The binder covered a mixed surface on its target, a GIY-YIG domain-containing protein from a Puniceicoccaceae bacterium: strand residues with exposed backbone, together with adjoining helices and loops. The binder was a 121-residue nanobody (VHH) that reached this surface mainly through its CDR2 and CDR3 loops. All structures and binding effects described here were computational predictions, not measurements.

Target sequence: MSSYSQSGTWSVYIIRCADSTLYTGISTNVTRRFEEHTSSSPRSAKYLRGRTPLELIYAKEIGTQSEATIEERRIKALTKAQKLNLVAELS

Starting binder sequence: EVQLVESGGGLVQAGGSLRLSCAASGRTFGLNSMGWFRQAPGKERTFVARIFKISLFTYYADSVKGRFTISRDNAKNTVYLQMNSLKPEDTAIYYCAAWDVYRNIFRPSYWGQGTQVTVSS

Computed backbone of the complex, before any changes:
């Protein structure tokens, strides 16, 4: 499995769960992180366990970990409708 | 690899309707969404609509909301764009696109050859 993400650049991402809830996270490699979440890996987020299938619906490169953490908190404070609307901004 | 084949384009009068189809074939496992872009003469390709494979969640450009409906048939790996209340400004080449989550979530990994839609006054 190859990665096309640059090391050291943090991205924010959103996963849609089977129960329609949304999970927000940050990572330097969203593809690898998503694979960890979809597998039986102990590295998968506790919240996502048992909520398969998962669907990666949003990702955006941000910059430093500090900047991505700030953006993650901002996104987590949004309503579900507002989070889903972020996909339109990316398109 | 993945092939996307569009169909259903043509000439239609303003106020009319048209339905586009896009069939995906090949290594389609990683395709988490499919959608449509369009390119009007002399302009850049712009987003029209996107539908996700599992949730069937949909997105639309503001210019087509309420007039266009995207849907998919997962058994056939085919997406559809129902275009109603067509306007001359909808005239464009419509391209099917597919996002492969294992290649690049940020932009489509695969494109069709396009199908012409012409809306006359």
């Amino acid at each position: 499995m190859s990665s096309y993400s640059q090391s050291g650049t943090w991205s924010v991402y959103i996963i849609r769960c089977a129960d329609s809830t949304l999970y927000t996270g940050i990572s330097t490699n969203v593809t690898r992180r998503f694979e960890e979440h979809t597998s039986s890996s102990p590295r998968s987020a506790k919240y996502l366990r048992g909520r398969t299938p998962l669907e990666l619906i949003y990702a955006k490169e941000i910059g430093t970990q500090s900047e991505a953490t700030i953006e993650e908190r901002r996104i987590k404070a949004l309503t579900k409708a507002q989070k889903l609307n972020l996909v339109a901004e990316l398109s | 690899e993945v092939q996307l084949v569009e169909s259903g384009g043509g000439l239609v009068q303003a106020g009319g309707s048209l339905r586009l189809s896009c069939a995906a074939s090949g290594r389609t496992f990683g395709l988490n969404s499919m959608g449509w872009f369009r390119q009007a003469p002399g302009k850049e390709r712009t987003f029209v609509a996107r539908i996700f494979k599992i949730s069937l969640f949909t997105y639309y450009a503001d210019s087509v909301k309420g007039r266009f409906t995207i849907s998919r048939d997962n058994a056939k790996n085919t997406v559809y764009l129902q275009m109603n209340s067509l306007k001359p400004e909808d005239t464009a080449i419509y391209y099917c696109a597919a996002w492969d989550v294992y290649r690049n979530i940020f932009r489509p990994s695969y494109w069709g050859q396009g199908t012409q839609v012409t809306v006359s006054s």

Residues were numbered sequentially along each chain, not by an antibody scheme. Each variant was made from, and compared with, the best design so far, called the reference.

## Variant 1: Y59H

Binder Tyr59, in CDR2, hydrogen-bonded to the backbone of target Leu84 and lay against Val87 and Ala88 in the same helix. Y59H was predicted to be affinity-neutral, and the starting design remained the reference. Histidine kept both packing contacts and bonded to the target Val87 backbone instead, while binder Phe57 also reached Val87. The smaller polar ring apparently did much the same job.

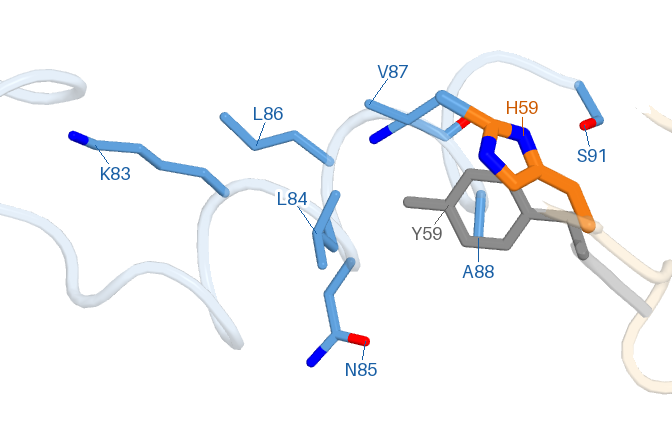
Y59H beside target Leu84, Val87 and Ala88, with the old side chain in gray, the new one in orange and target residues in blue. The close-ups each come from a single predicted structure, whose polar contacts are dashed; the text counts only contacts that most of the models share.

## Variant 2: I54S

Binder Ile54, in CDR2, rested on target Pro53 and Glu55 and formed a backbone hydrogen bond to Glu55. For the I54S variant, the predicted strength of binding shrank, and the mutation was dropped. The complex could not be modelled reliably, so a loss of nonpolar packing was only a possible explanation.

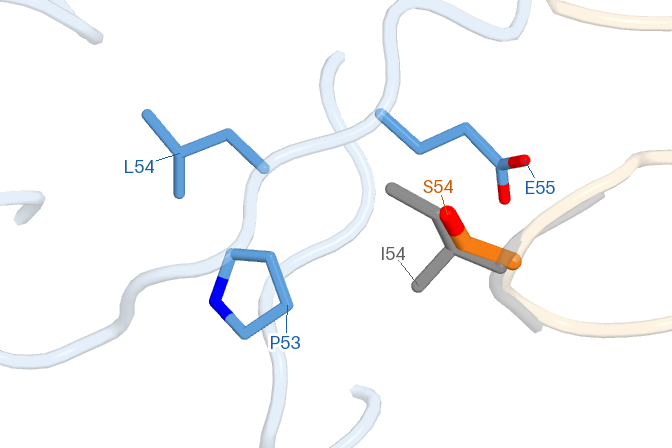
I54S beside target Pro53, Leu54 and Glu55.

## Variant 3: I54G

I54G removed the same binder side chain from its place against target Pro53 and Glu55. With glycine in place, the binder was predicted to underperform the reference. The backbone bond from position 54 survived, but its packing did not. Binder Phe52, Lys53 and Ser55 also lost contacts with target Val87, Glu55 and Arg16, respectively, suggesting that isoleucine helped position the surrounding loop.

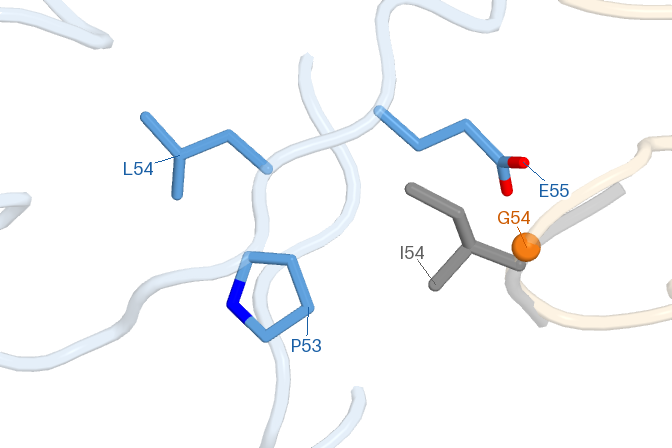
I54G with target Pro53, Leu54 and Glu55.

## Variant 4: V101I

Binder Val101, in CDR3, touched target Phe34 and Leu56. After V101I, which added one carbon, predicted binding improved, and this variant became the reference. Ile101 kept the contact with target Phe34, gave up Leu56 and gained a backbone hydrogen bond to Thr31. Binder Tyr102 gained a hydrogen bond to target Glu35, while binder Ser55 lost its contact with target Arg16. The longer side chain may have seated CDR3 better against the helix.

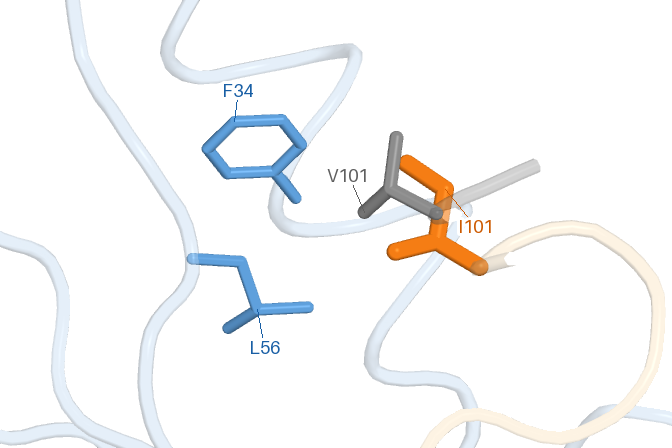
V101I beside target Phe34 and Leu56.

## Variant 5: I101R

I101R put a long, charged side chain where binder Ile101 had met target Phe34. In its presence, modelled binding appeared diminished, and isoleucine was retained. Arginine preserved that contact and the backbone bond to target Thr31, but binder Tyr102 lost its hydrogen bond to target Glu35. A flexible cation probably suited this aromatic patch less than a compact hydrocarbon did.

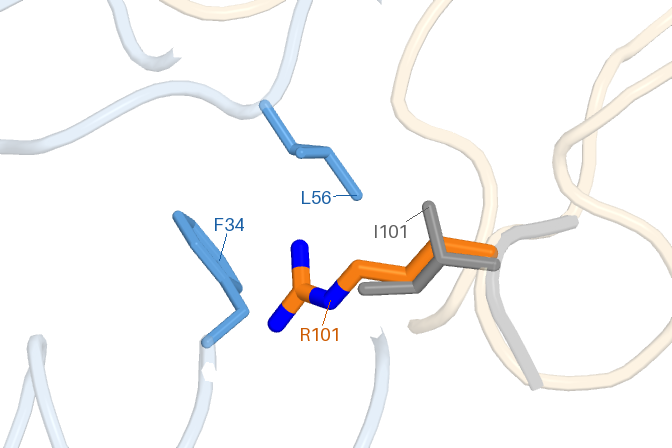
I101R beside target Phe34 and Leu56.

## Variant 6: F52R

Binder Phe52, in CDR2, spanned target Glu55 and Ile57 on the strand and Val87 on a helix. F52R was predicted to be strongly affinity-reducing and was discarded. No dependable model of the complex emerged, leaving the new contacts unknown. Placing a charge against two aliphatic side chains plausibly cost more than any attraction to target Glu55 could repay.

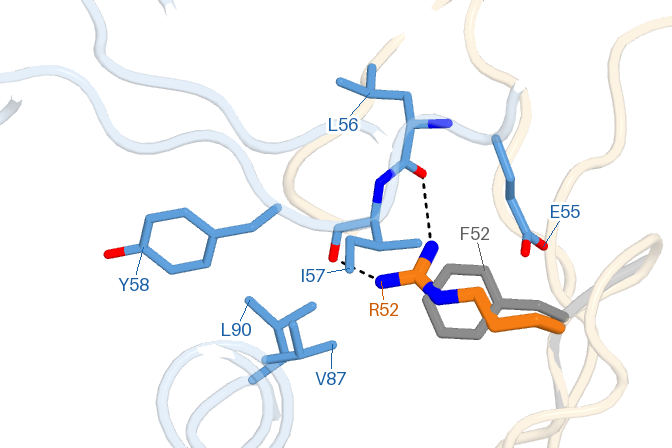
F52R among target residues including Glu55, Ile57 and Val87.

## Variant 7: I101T

Binder Ile101, which leaned on target Phe34, was exchanged for a smaller, polar residue that is also beta-branched. For the I101T variant, computed binding weakened, so the reference stood. The backbone bond to target Thr31 persisted, but the Phe34 contact disappeared, as did the bond from binder Tyr102 to target Glu35. Binder Ser55 regained target Arg16. Threonine seemed too short and polar to cover the aromatic ring.

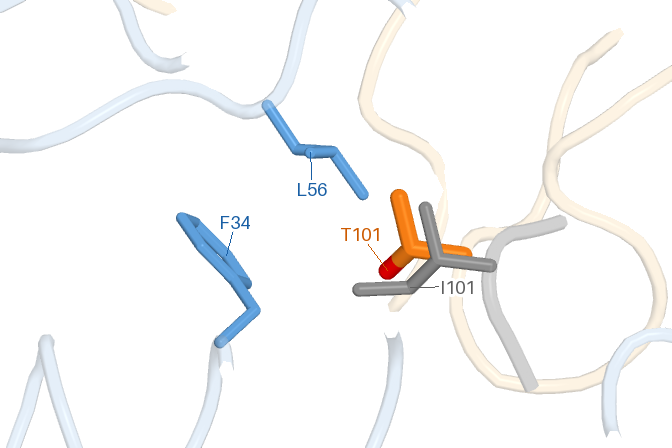
I101T beside target Phe34 and Leu56.

## Variant 8: I54Y

I54Y introduced a large ring where binder Ile54 had contacted target Pro53 and Glu55. With it in place, the binder fell far below the reference in predicted binding. Tyrosine kept both interactions with target Glu55 but missed Pro53, and binder Tyr102 lost its bond to target Glu35. Taken with serine and glycine, this pointed to a site needing a nonpolar side chain of intermediate size.

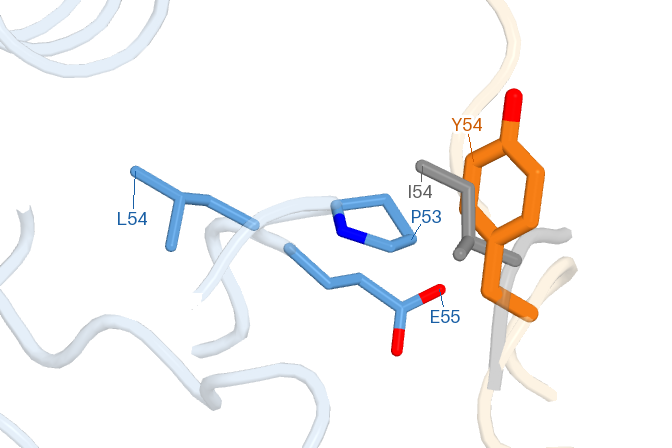
I54Y beside target Pro53, Leu54 and Glu55.

## Variant 9: I101W

Binder Ile101, whose side chain touched only target Phe34, was replaced by tryptophan. Predicted binding deteriorated after I101W, and the mutation was not kept. The indole contacted target Thr31, Phe34 and Glu35, the backbone bond held, and binder Phe57 reached target Arg16. These added contacts did not explain the decline, although the bulky ring may have introduced strain.

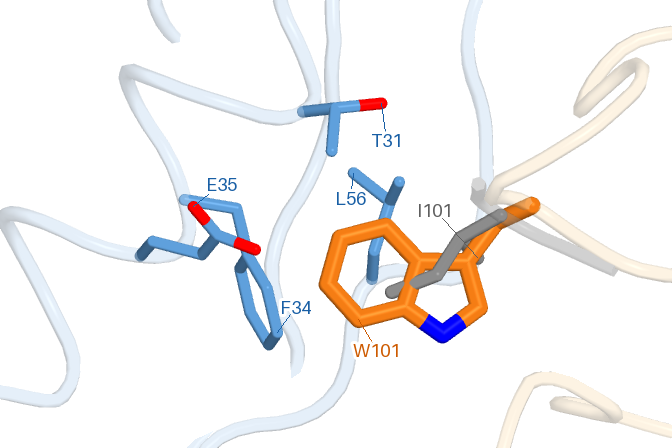
I101W with target Thr31, Phe34, Glu35 and Leu56.

## Variant 10: N104E

Binder Asn104, in CDR3, had no consistent contact with the target. In the presence of N104E, modelled binding appeared unaffected, and the reference was unchanged. Glutamate likewise found no lasting partner, so its charge probably stayed outside the interface.

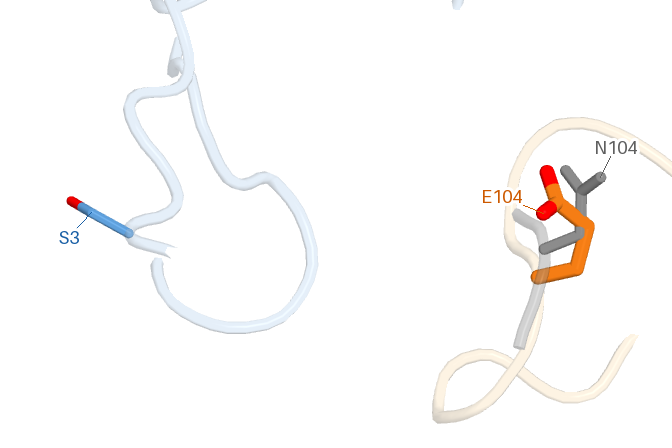
N104E shown with target Ser3.

## Variant 11: I105T

In the reference, binder Ile105 of CDR3 sat against target Val30 and Ala59. I105T was predicted to reduce affinity and was set aside. Threonine touched target Leu56 instead, binder Phe106 traded target Lys60 and Glu61 for Leu90, and binder Ser55 regained target Arg16. Losing a hydrophobic anchor seemed to have shifted this part of CDR3.

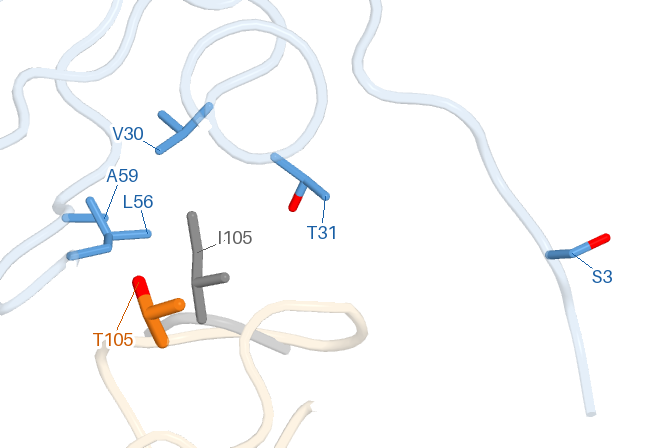
I105T among target residues including Val30, Leu56 and Ala59.

## Variant 12: F57D

Binder Phe57, in CDR2, lay against target Leu84. For the F57D variant, the predicted strength of binding persisted, and the reference kept phenylalanine. Aspartate left Leu84 and formed a salt bridge with target Arg16, while binder Tyr59 and Tyr102 lost their hydrogen bonds to target Leu84 and Glu35. The gain and the losses may have roughly cancelled.

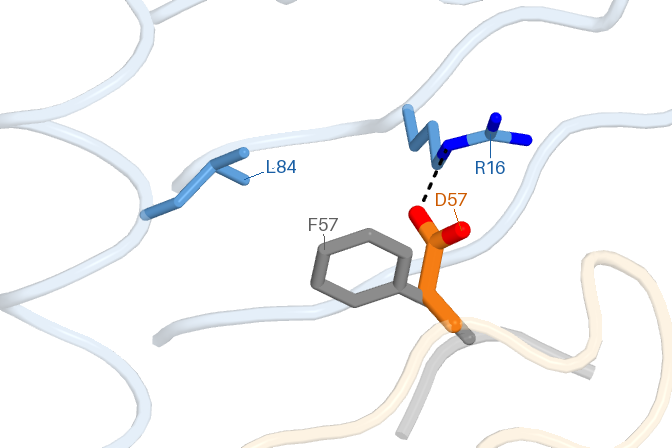
F57D with target Arg16 and Leu84.

## Variant 13: Y102H

Binder Tyr102, in CDR3, covered target Thr31 and Glu35 and hydrogen-bonded to the latter. With Y102H in place, the binder matched the reference in predicted binding and did not replace it. Histidine kept the hydrogen bond without the packing, and binder Tyr59 lost its bond to target Leu84. A ring able to donate a hydrogen bond appeared sufficient here.

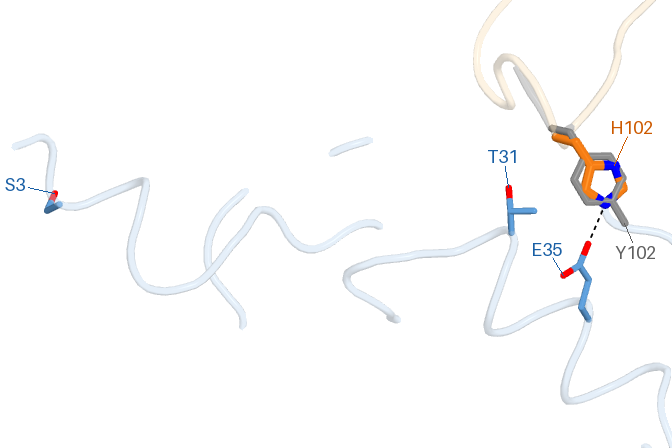
Y102H with target Ser3, Thr31 and Glu35.

## Variant 14: F52Y

F52Y added a hydroxyl to the binder ring that contacted target Glu55, Ile57 and Val87. Computed binding deteriorated, and phenylalanine stayed. Tyrosine made a new hydrogen bond to the target Ile57 backbone but no longer reached Val87, and binder Tyr59 lost its bond to target Leu84. As with arginine, polarity seemed unwelcome, here perhaps because it drew the ring away from the helix.

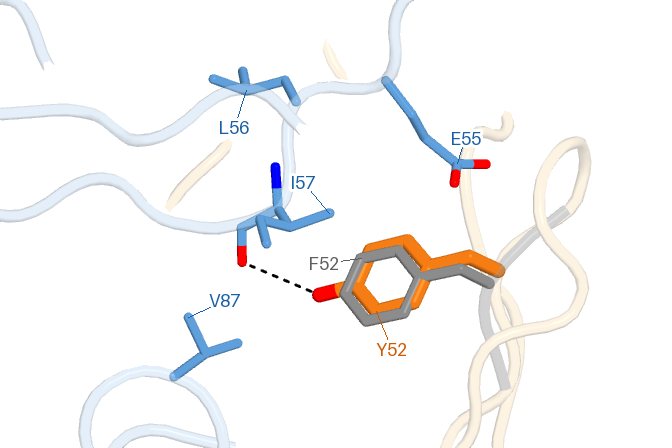
F52Y with target Glu55, Leu56, Ile57 and Val87.

## Variant 15: Y102G

Y102G deleted the binder side chain that engaged target Thr31 and Glu35. In its presence, predicted binding appeared diminished, and tyrosine was retained. Glycine only grazed Thr31 and made no contact with Glu35. Since histidine had been tolerated, the cost probably came from abandoning that glutamate altogether, or from a looser loop.

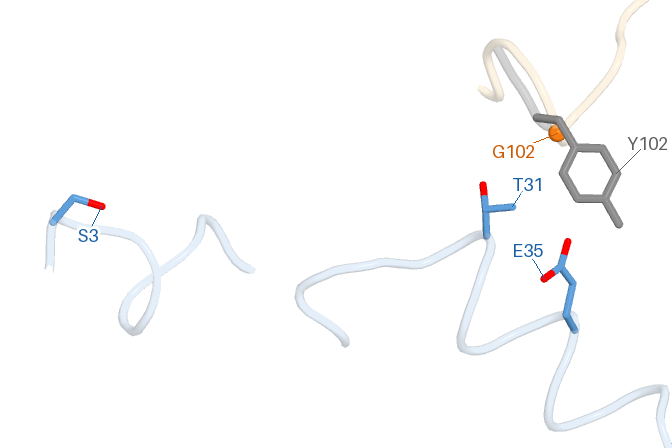
Y102G with target Ser3, Thr31 and Glu35.

## Variant 16: F106Y

Binder Phe106, in CDR3, lay along target strand residues Ala59, Lys60 and Glu61. The prediction for F106Y was affinity-neutral, and it was not carried forward. Tyrosine kept all three contacts and added packing and a hydrogen bond with target Ser11. That bond may merely have replaced ones the two hydroxyls would otherwise make with water.

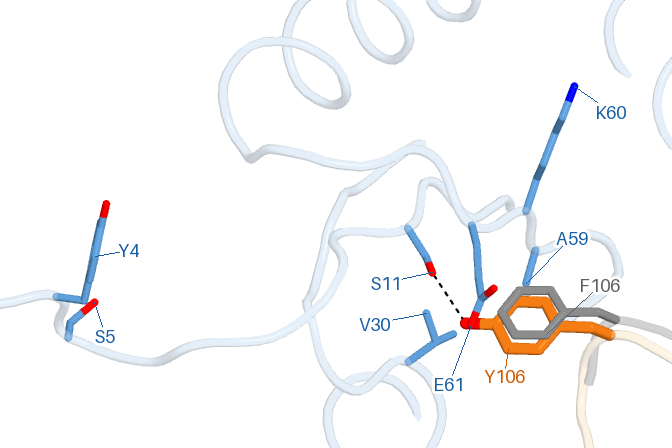
F106Y among target residues including Ser11, Ala59, Lys60 and Glu61.

## Variant 17: F57L

Binder Phe57, resting on target Leu84, was changed to a smaller aliphatic residue. For the F57L variant, the predicted strength of binding grew, making it the new reference. Leucine contacted target Arg16 and Ile57 in place of Leu84, and binder Ser55 regained its contact with Arg16. Leucine probably fitted the strand surface better than the ring did and, unlike aspartate, it cost no hydrogen bonds elsewhere.

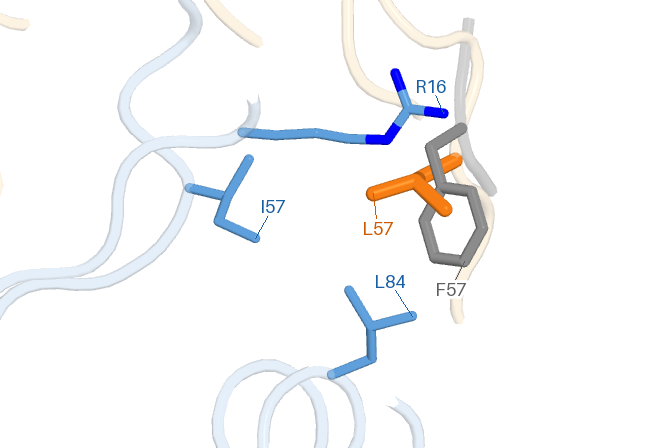
F57L with target Arg16, Ile57 and Leu84.

## Variant 18: S55N

Binder Ser55, in CDR2, touched target Arg16 and hydrogen-bonded to target Glu55 through both backbone and side chain. With S55N in place, the binder was predicted to underperform the reference, and serine was kept. Asparagine made the same set of contacts, so these offered no explanation for the loss.

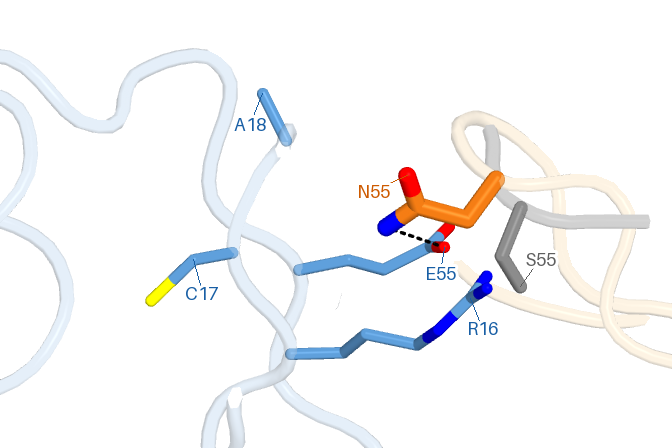
S55N with target Arg16, Cys17, Ala18 and Glu55.

## The final design

The best design carried V101I and F57L and was predicted to bind far better than the starting nanobody, with a confidently modelled interface.

Final binder sequence: EVQLVESGGGLVQAGGSLRLSCAASGRTFGLNSMGWFRQAPGKERTFVARIFKISLLTYYADSVKGRFTISRDNAKNTVYLQMNSLKPEDTAIYYCAAWDIYRNIFRPSYWGQGTQVTVSS

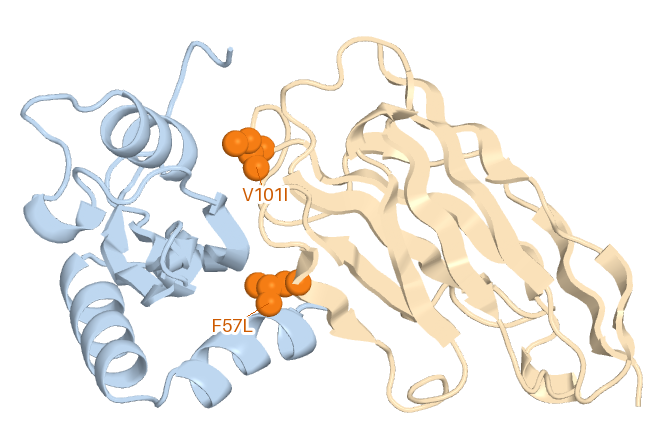
The whole final complex, with the target in pale blue, the binder in pale orange and the side chains changed by V101I and F57L as orange spheres.

## What the predictions favored

In binder CDR2, the predictions favored closely fitted nonpolar side chains: Phe52 bridging target Ile57 and Val87, Ile54 on target Pro53, and Leu57 against target Arg16 and Ile57. These surrounded the hydrogen bonds from binder residues 53 to 55 to target Glu55, with serine preferred over asparagine at 55. In CDR3, they favored isoleucine at 101, on target Phe34, and at 105, on target Val30, Leu56 and Ala59, along with a hydrogen-bonding ring at 102 facing target Glu35. Binder positions 59 and 106 accepted a related ring, and 104 accepted a negative charge.

The changes to avoid were added polarity at binder positions 52 and 105, very small or bulky aromatic residues at 54, charged, polar or oversized residues at 101, and removal of the side chain at 102. Extra contacts or hydrogen bonds did not by themselves raise predicted affinity. Both gains came from modest changes in the shape of a side chain that was already hydrophobic.